# Nanobody design against a bacterial chemoreceptor zinc-binding domain

The target is a bacterial chemoreceptor zinc-binding domain-containing protein, possibly just one domain of it. The site spans helices and loops and mixes nonpolar, polar and charged side chains.

Target sequence: MDLVEAIQRHAEWKIKFISAMSQHQTLDPVILAKDNYCELGKWLHGEGKTKFGNLSSHAGCVLSHAAFHAEAGKVAQAINAKNYIEAENMLKNGTPYSDAADEIAGAIMKLKNEAKL

Starting nanobody (VHH): EVQLQASGGGLVQPGGSLRLSCAASGITFRDYIMSWYRQAPGKQREVVATIDPAGNPEYQDSVEGRFTISRDMAKNTVYLQMNSLKPEDTAVYFCNAFSIWNLGGNYWGQGTQVTVSS

Backbone model:
């Protein structure tokens, strides 16, 4: 599992939301809100839990990752409803989405360091 | 061009079975989570079953054990085998393809009606 790539993939969602709004494309908020369909989520609940589940940084990463997907799903719902002003506001600094994005990036780095990956 | 063609709906008595098909073109299953959704009259559309790019299925609790999602990679087709059907399974069923990582990766098929009635 490449944890640096995982940080980048999750950080890129802001750009993807902006592009989806610009192109009037829909997303799947139900799937996006779940934490088990991306590669990081599969690893955290599978091999990563087996190898590193005793580390507090693993549990923190699981929680932060689930919170990120929950907030991403809410942004996707707003986009699908064509509430683009609301969705843009949800992506600003100091919002639940941006806080969750910062938290997952930090949590992945803590896990990477503690697990020596 | 991405197209999803859902078929296989119909009228069936309680306890019966149906198999839905979703023929896909313009995507590969390696990049997409494939799902079946359903929408009953007056209700919100809900996810029933998913199959991820690796082939791992997941089910809504109310259909687990009765429904099976599968795919045929050679035919680029996703199936929903529905057994032990109940009147509450009556809905329009929709096939969906969603890519978490790619822009422009959310596609819907047209619905196919499933009616479970005596």
């Amino acid at each position: 599992m490449d944890l640096v790539e995982a940080i980048q993939r999750h950080a890129e969602w802001k750009i993807k939301f902006i592009s989806a709004m610009s192109q009037h494309q829909t997303l799947d908020p139900v799937i996006l809100a779940k934490d088990n369909y991306c590669e990081l989520g599969k690893w955290l609940h599978g091999e990563g839990k087996t190898k590193f589940g005793n580390l507090s940084s693993h549990a923190g990463c699981v929680l932060s990752h689930a919170a990120f997907h929950a907030e991403a799903g809410k942004v996707a719902q707003a986009i699908n409803a064509k509430n683009y002003i609301e969705a843009e506001n949800m992506l600003k600094n100091g919002t639940p989405y941006s806080d969750a994005a910062d938290e997952i990036a930090g949590a992945i780095m803590k896990l990477k360091n503690e697990a020596k990956l | 061009e991405v197209q999803l063609q859902a078929s296989g709906g119909g009228l069936v008595q309680p306890g019966g079975s149906l198999r839905l098909s979703c023929a896909a073109s313009g995507i590969t299953f390696r990049d997409y989570i494939m799902s079946w959704y359903r929408q009953a009259p007056g209700k919100q559309r809900e996810v029933v079953a998913t199959i991820d790019p690796a082939g791992n299925p997941e089910y809504q609790d109310s259909v687990e054990g009765r429904f099976t999602i599968s795919r045929d990679m050679a035919k680029n087709t996703v199936y929903l085998q529905m057994n032990s059907l109940k009147p509450e399974d009556t809905a329009v069923y929709f096939c969906n393809a969603f890519s978490i990582w790619n822009l422009g990766g959310n596609y819907w098929g047209q619905g196919t009606q499933v009616t479970v009635s005596s």

Numbering is sequential along each chain, not by an antibody scheme, and residues belong to the binder unless marked as the target's. All structures and binding effects are computed, not measured, and may be mistaken. Each variant is made from the running best, initially the starting nanobody.

1. Binding is evaluated for E58→D in CDR2, which is predicted to hurt. The glutamate hydrogen-bonds to target N36 and Y37, while the variant has no reliable placement. Aspartate keeps the charge but is one carbon shorter, so it may reach these partners less easily in this background.

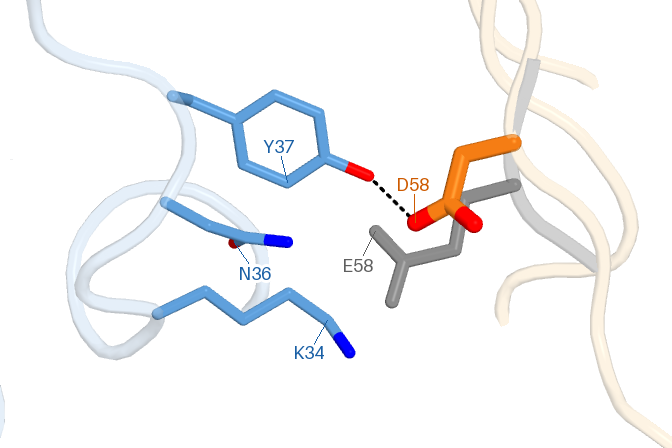
E58→D near target K34, N36 and Y37, with the old side chain gray, the new one orange and target residues blue. In every panel, a dashed line is a polar contact in that particular model; some don't hold up in repeat predictions, and the text doesn't count them.

2. Upon G104→R in CDR3, the complex is predicted to form far less readily. The glycine makes a backbone hydrogen bond with target Q25. With a long, charged side chain in its place, no convincing complex emerges, leaving the cause unclear.

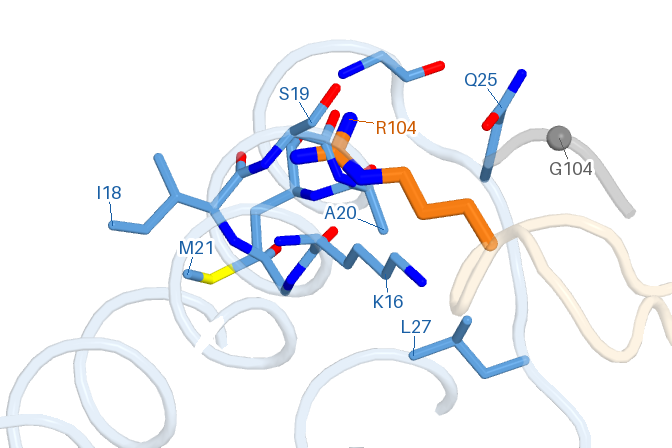
G104→R laid onto the earlier design's pose, near target K16, S19, Q23 and Q25.

3. P53→D + E58→N + W101→D + N106→D is computed to be very unfavorable for binding. In CDR3, W101 lies against target R9, W13 and C38, and N106 hydrogen-bonds to target T26 and the backbone of target L27. The CDR2 swaps alter residues facing target K42, N36 and Y37. The variant finds no dependable position, perhaps from lost packing or added negative charge, but no single swap can be blamed.

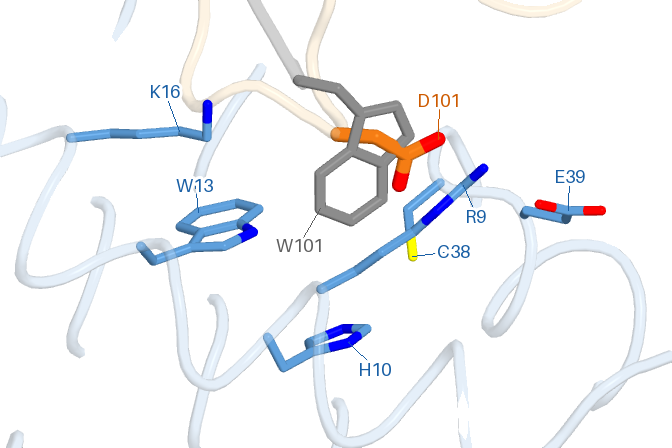
W101→D near target R9, W13, K16 and C38.

4. The S35→N variant is predicted to bind far less avidly than the running best. This CDR1 serine only grazes target I31, yet with asparagine the binding mode becomes uncertain. There may be room here for only a small side chain.

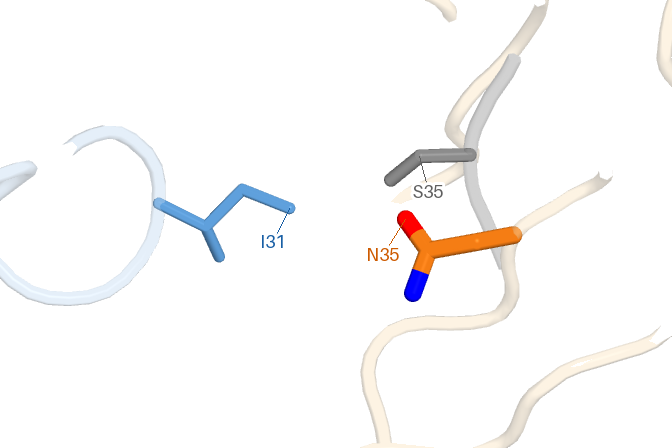
S35→N beside target I31.

5. With N56→D applied, predicted binding is enhanced. The CDR2 asparagine has no lasting target contact, while the aspartate just reaches target K42. That lysine already pairs with binder D52, and a second negative charge nearby plausibly adds attraction. The swap is carried forward.

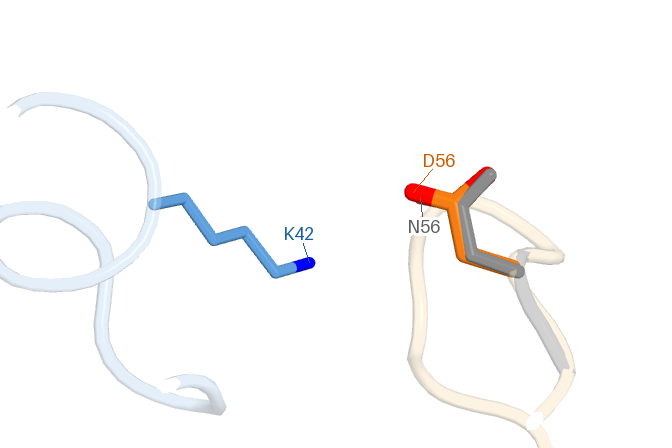
N56→D beside target K42.

6. For predicted binding, A54→Y + E58→D + N96→H + N106→Y is highly detrimental. A54 and N96 sit lightly against target K42 and D28, respectively, and N106 fits along target T26 and L27. All three become bulkier, while E58, now also salt-bridged to target K34, is shortened. Crowding may explain why the variant cannot be placed reliably, though the effects are inseparable.

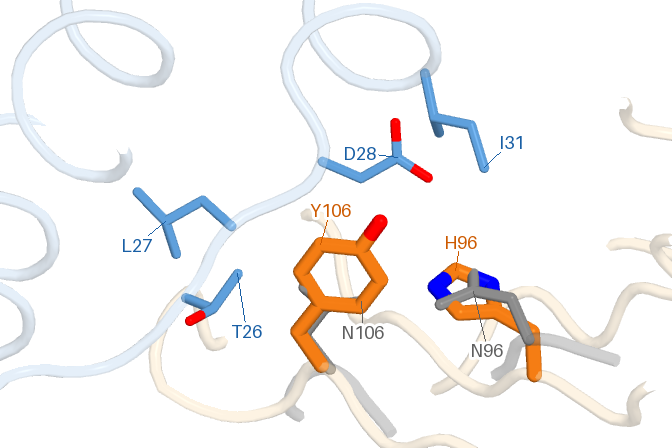
N106→Y + N96→H near target T26, L27, D28 and I31.

7. Binding is evaluated for G104→R again, now alongside D56, and the swap is predicted neither to help nor to hurt. The backbone hydrogen bond with target Q25 gives way to a glancing contact. W101 loses its packing against target R9 and C38, perhaps offset by gains such as L103 against target W13. The same swap can thus fare differently in two backgrounds. Glycine stays.

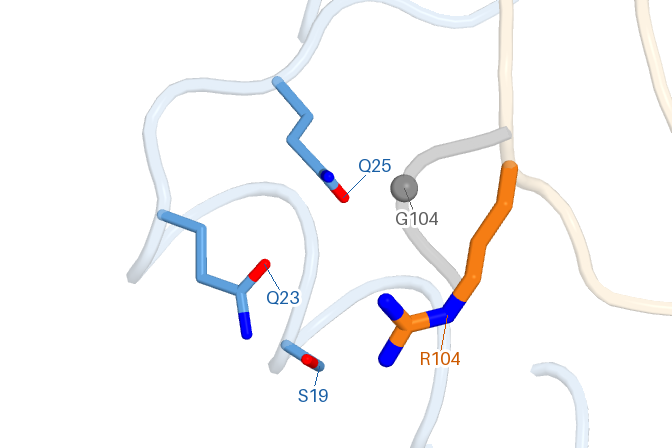
G104→R near target S19, Q23 and Q25.

8. Upon S35→K + F98→G + I100→T + L103→R, the complex is expected to form far less readily. In CDR3, F98 covers target L27, D28 and I31, I100 meets target W13 and L32, and L103 rests on target K16 and S19. The variant has no well-defined placement. Removing so much nonpolar surface is a likely cause, as is enlarging position 35.

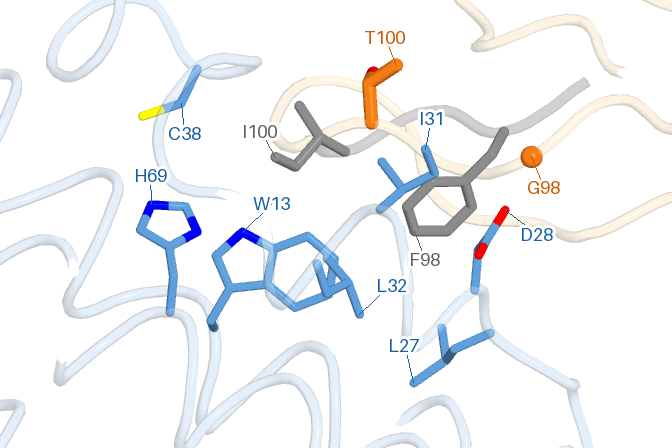
I100→T + F98→G near target W13, L27, I31 and L32.

9. S99→N in CDR3 is modelled as neutral for binding. Neither side chain engages the target steadily, which may explain the tolerance. Nearby, L103 gains contact with target W13, while W101 loses its contacts with target K16 and C38. The swap is not kept.

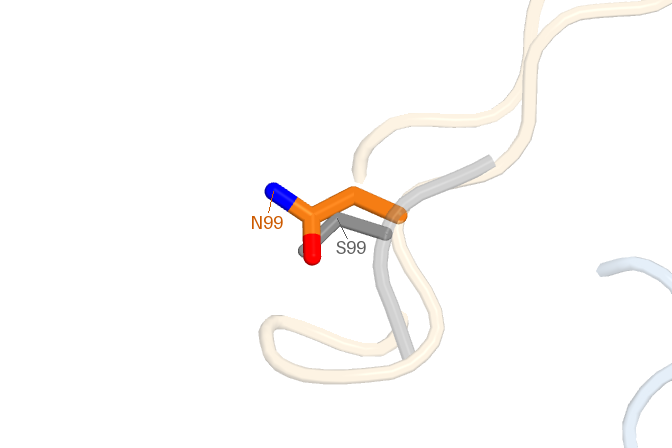
S99→N, with no target residue close enough to draw.

10. The I100→L variant is predicted to bind more avidly than the running best. Leucine keeps isoleucine's contacts with target W13 and L32, extends to target Y37 and C38, and adds a backbone hydrogen bond with target K16, although W101 leaves target R9. Branching farther from the backbone seems to fit this nonpolar patch better. L100 is carried forward.

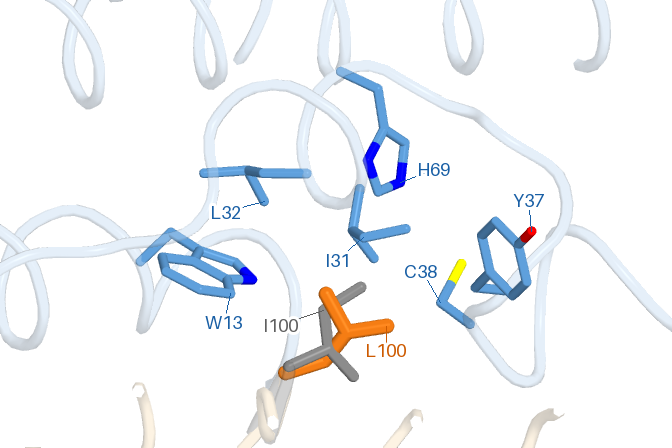
I100→L among target W13, L32, Y37 and C38.

11. With E58→D + S99→N + W101→K + N102→E applied, binding is expected to be enhanced. E102 forms a salt bridge with target K16, where asparagine had no stable partner. K101 keeps the backbone hydrogen bond with target K16, but loses tryptophan's contacts with target E39 and sits near the like charge of target R9. D58 gives up the salt bridge with target K34, still hydrogen-bonds to target N36 and Y37, and packs against that tyrosine. N99 remains unengaged.

Elsewhere, D56 now salt-bridges to target K42 and L103 reaches target W13 and F17, while L100 loses its backbone hydrogen bond and I33 leaves target I31. The new charge pairs may outweigh the losses, but the credit belongs to the set. All four swaps are carried forward, including E58→D, which was unfavorable alone.

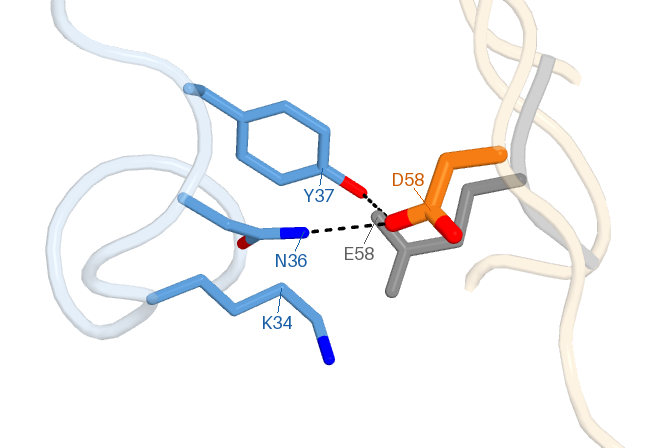
E58→D near target K34, N36 and Y37.

12. For predicted binding, L100→Y is neutral. Tyrosine touches the same residues as leucine: target W13, I31, L32, Y37 and C38. The patch apparently accepts a ring without rewarding it, and N106 trades its hydrogen bond with target T26 for packing against target D28. Leucine stays.

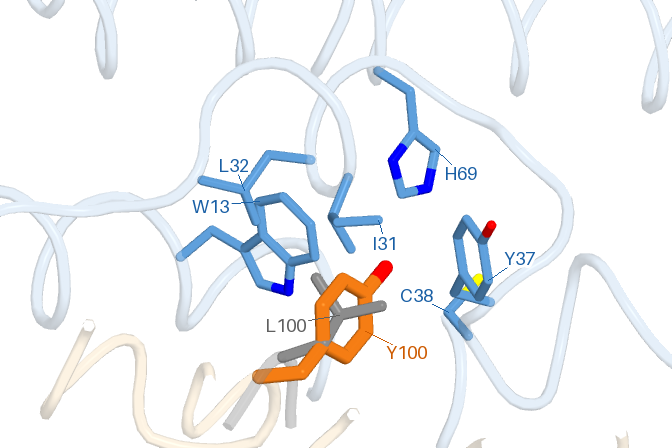
L100→Y among target W13, I31, L32, Y37 and C38.

13. Binding is evaluated for L103→R, which is predicted to hurt greatly. The leucine nestles among target W13, K16, F17 and L32, and no trustworthy complex is found with arginine. A positive charge probably suits neither the nonpolar surroundings nor the neighboring lysine.

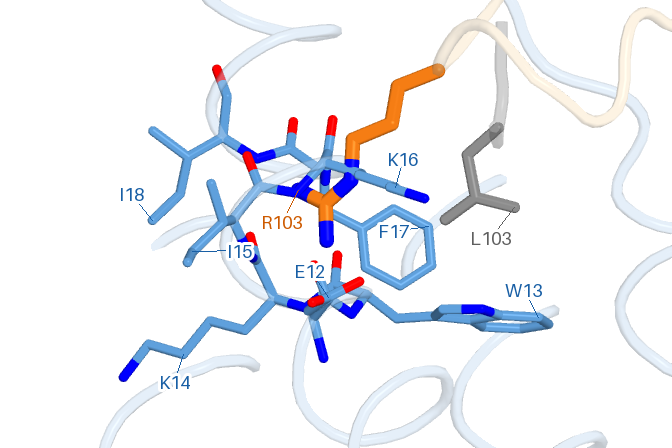
L103→R laid onto the earlier design's pose, near target W13, K16 and F17.

14. Upon K101→W, which restores the starting residue, the modelled complex forms far less readily. The backbone hydrogen bond with target K16 survives, but the salt bridges from E102 to target K16 and from D56 to target K42 disappear. Lysine is therefore preferred in this background despite nearby target R9, possibly because tryptophan's bulk shifts the binder away from those pairings.

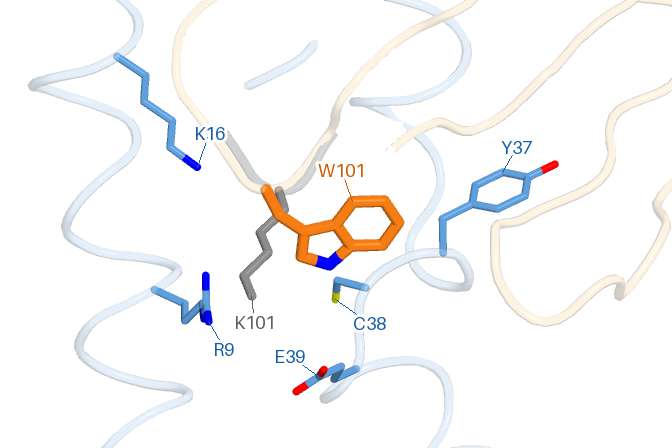
K101→W near target R9, K16, C38 and E39.

15. S35→L is predicted to be very unfavorable for binding. Leucine presses against target I31, which serine only brushes, but D56 loses its salt bridge with target K42. As with asparagine, a larger side chain here may disturb how the binder sits.

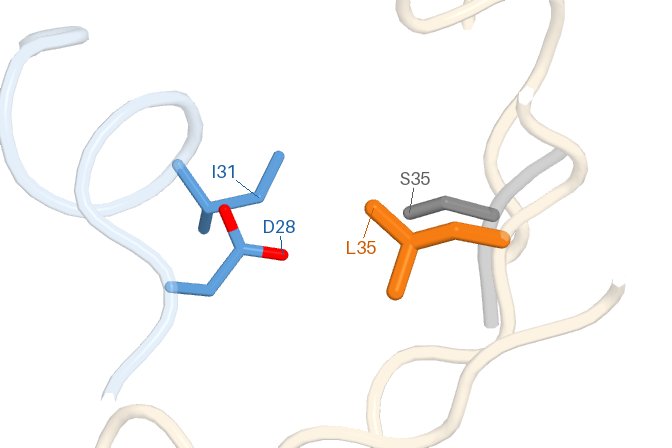
S35→L beside target D28 and I31.

16. The I33→L variant is expected to bind about as well as the running best. This CDR1 position keeps its packing against target Y37 and adds target I31. The two similarly sized nonpolar residues appear interchangeable, and isoleucine stays.

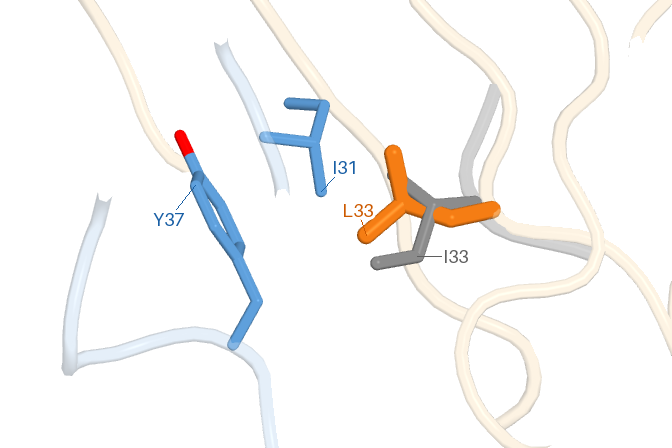
I33→L beside target I31 and Y37.

17. With D52→G + D58→K + F98→Q + N106→G applied, predicted binding is sharply reduced. The swaps remove a salt bridge with target K42, hydrogen bonds with target N36, Y37 and T26, and aromatic packing around target L27 and I31. The binder adopts a different pose, with Q98 skimming target A11, K14 and I15, and K58 near positively charged target R9. Losing these anchors together probably dislodges it.

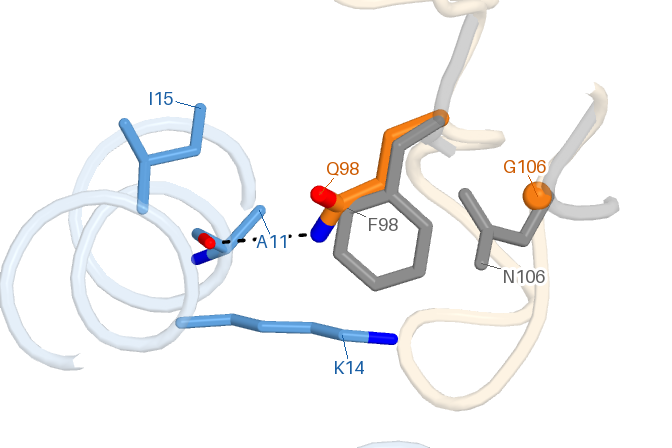
F98→Q + N106→G near target A11, K14 and I15, with the old binder laid onto the new pose.

The overall best is variant 11, predicted to bind far better than the start. It carries N56→D + E58→D + S99→N + I100→L + W101→K + N102→E.

Final sequence: EVQLQASGGGLVQPGGSLRLSCAASGITFRDYIMSWYRQAPGKQREVVATIDPAGDPDYQDSVEGRFTISRDMAKNTVYLQMNSLKPEDTAVYFCNAFNLKELGGNYWGQGTQVTVSS

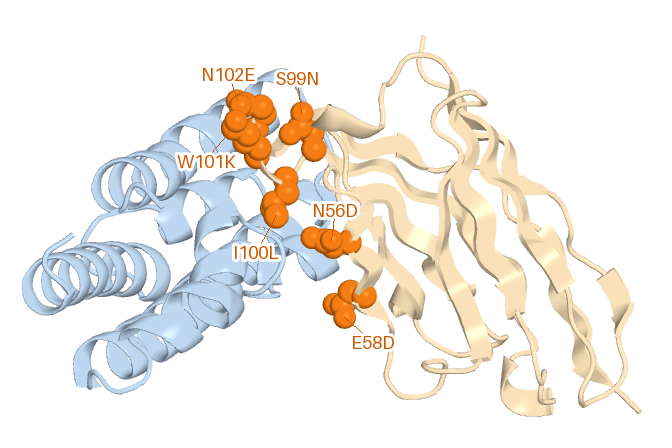
The whole final complex, with the target pale blue, the binder pale orange and side chains that differ from the start as orange spheres.

The predictions favor a nonpolar CDR3 core, with F98 over target L27, I31 and L32, and L100 and L103 around target W13. Tyrosine serves about as well at 100, and either isoleucine or leucine suits 33. Around this core they favor acids facing lysines: D52 and D56 at target K42, and E102 at target K16, with lysine rather than tryptophan beside it at 101. Hydrogen bonds complete the modelled interface, from T50 and D58 to target Y37, from N106 to target T26 and L27, and from the binder's framework Y37 to target D28.

The predictions disfavor enlarging S35, placing arginine at 103, and stripping several anchors at once. Glycine is the safer choice at 104, and extra packing appears to be a poor trade when it costs a salt bridge with target K42.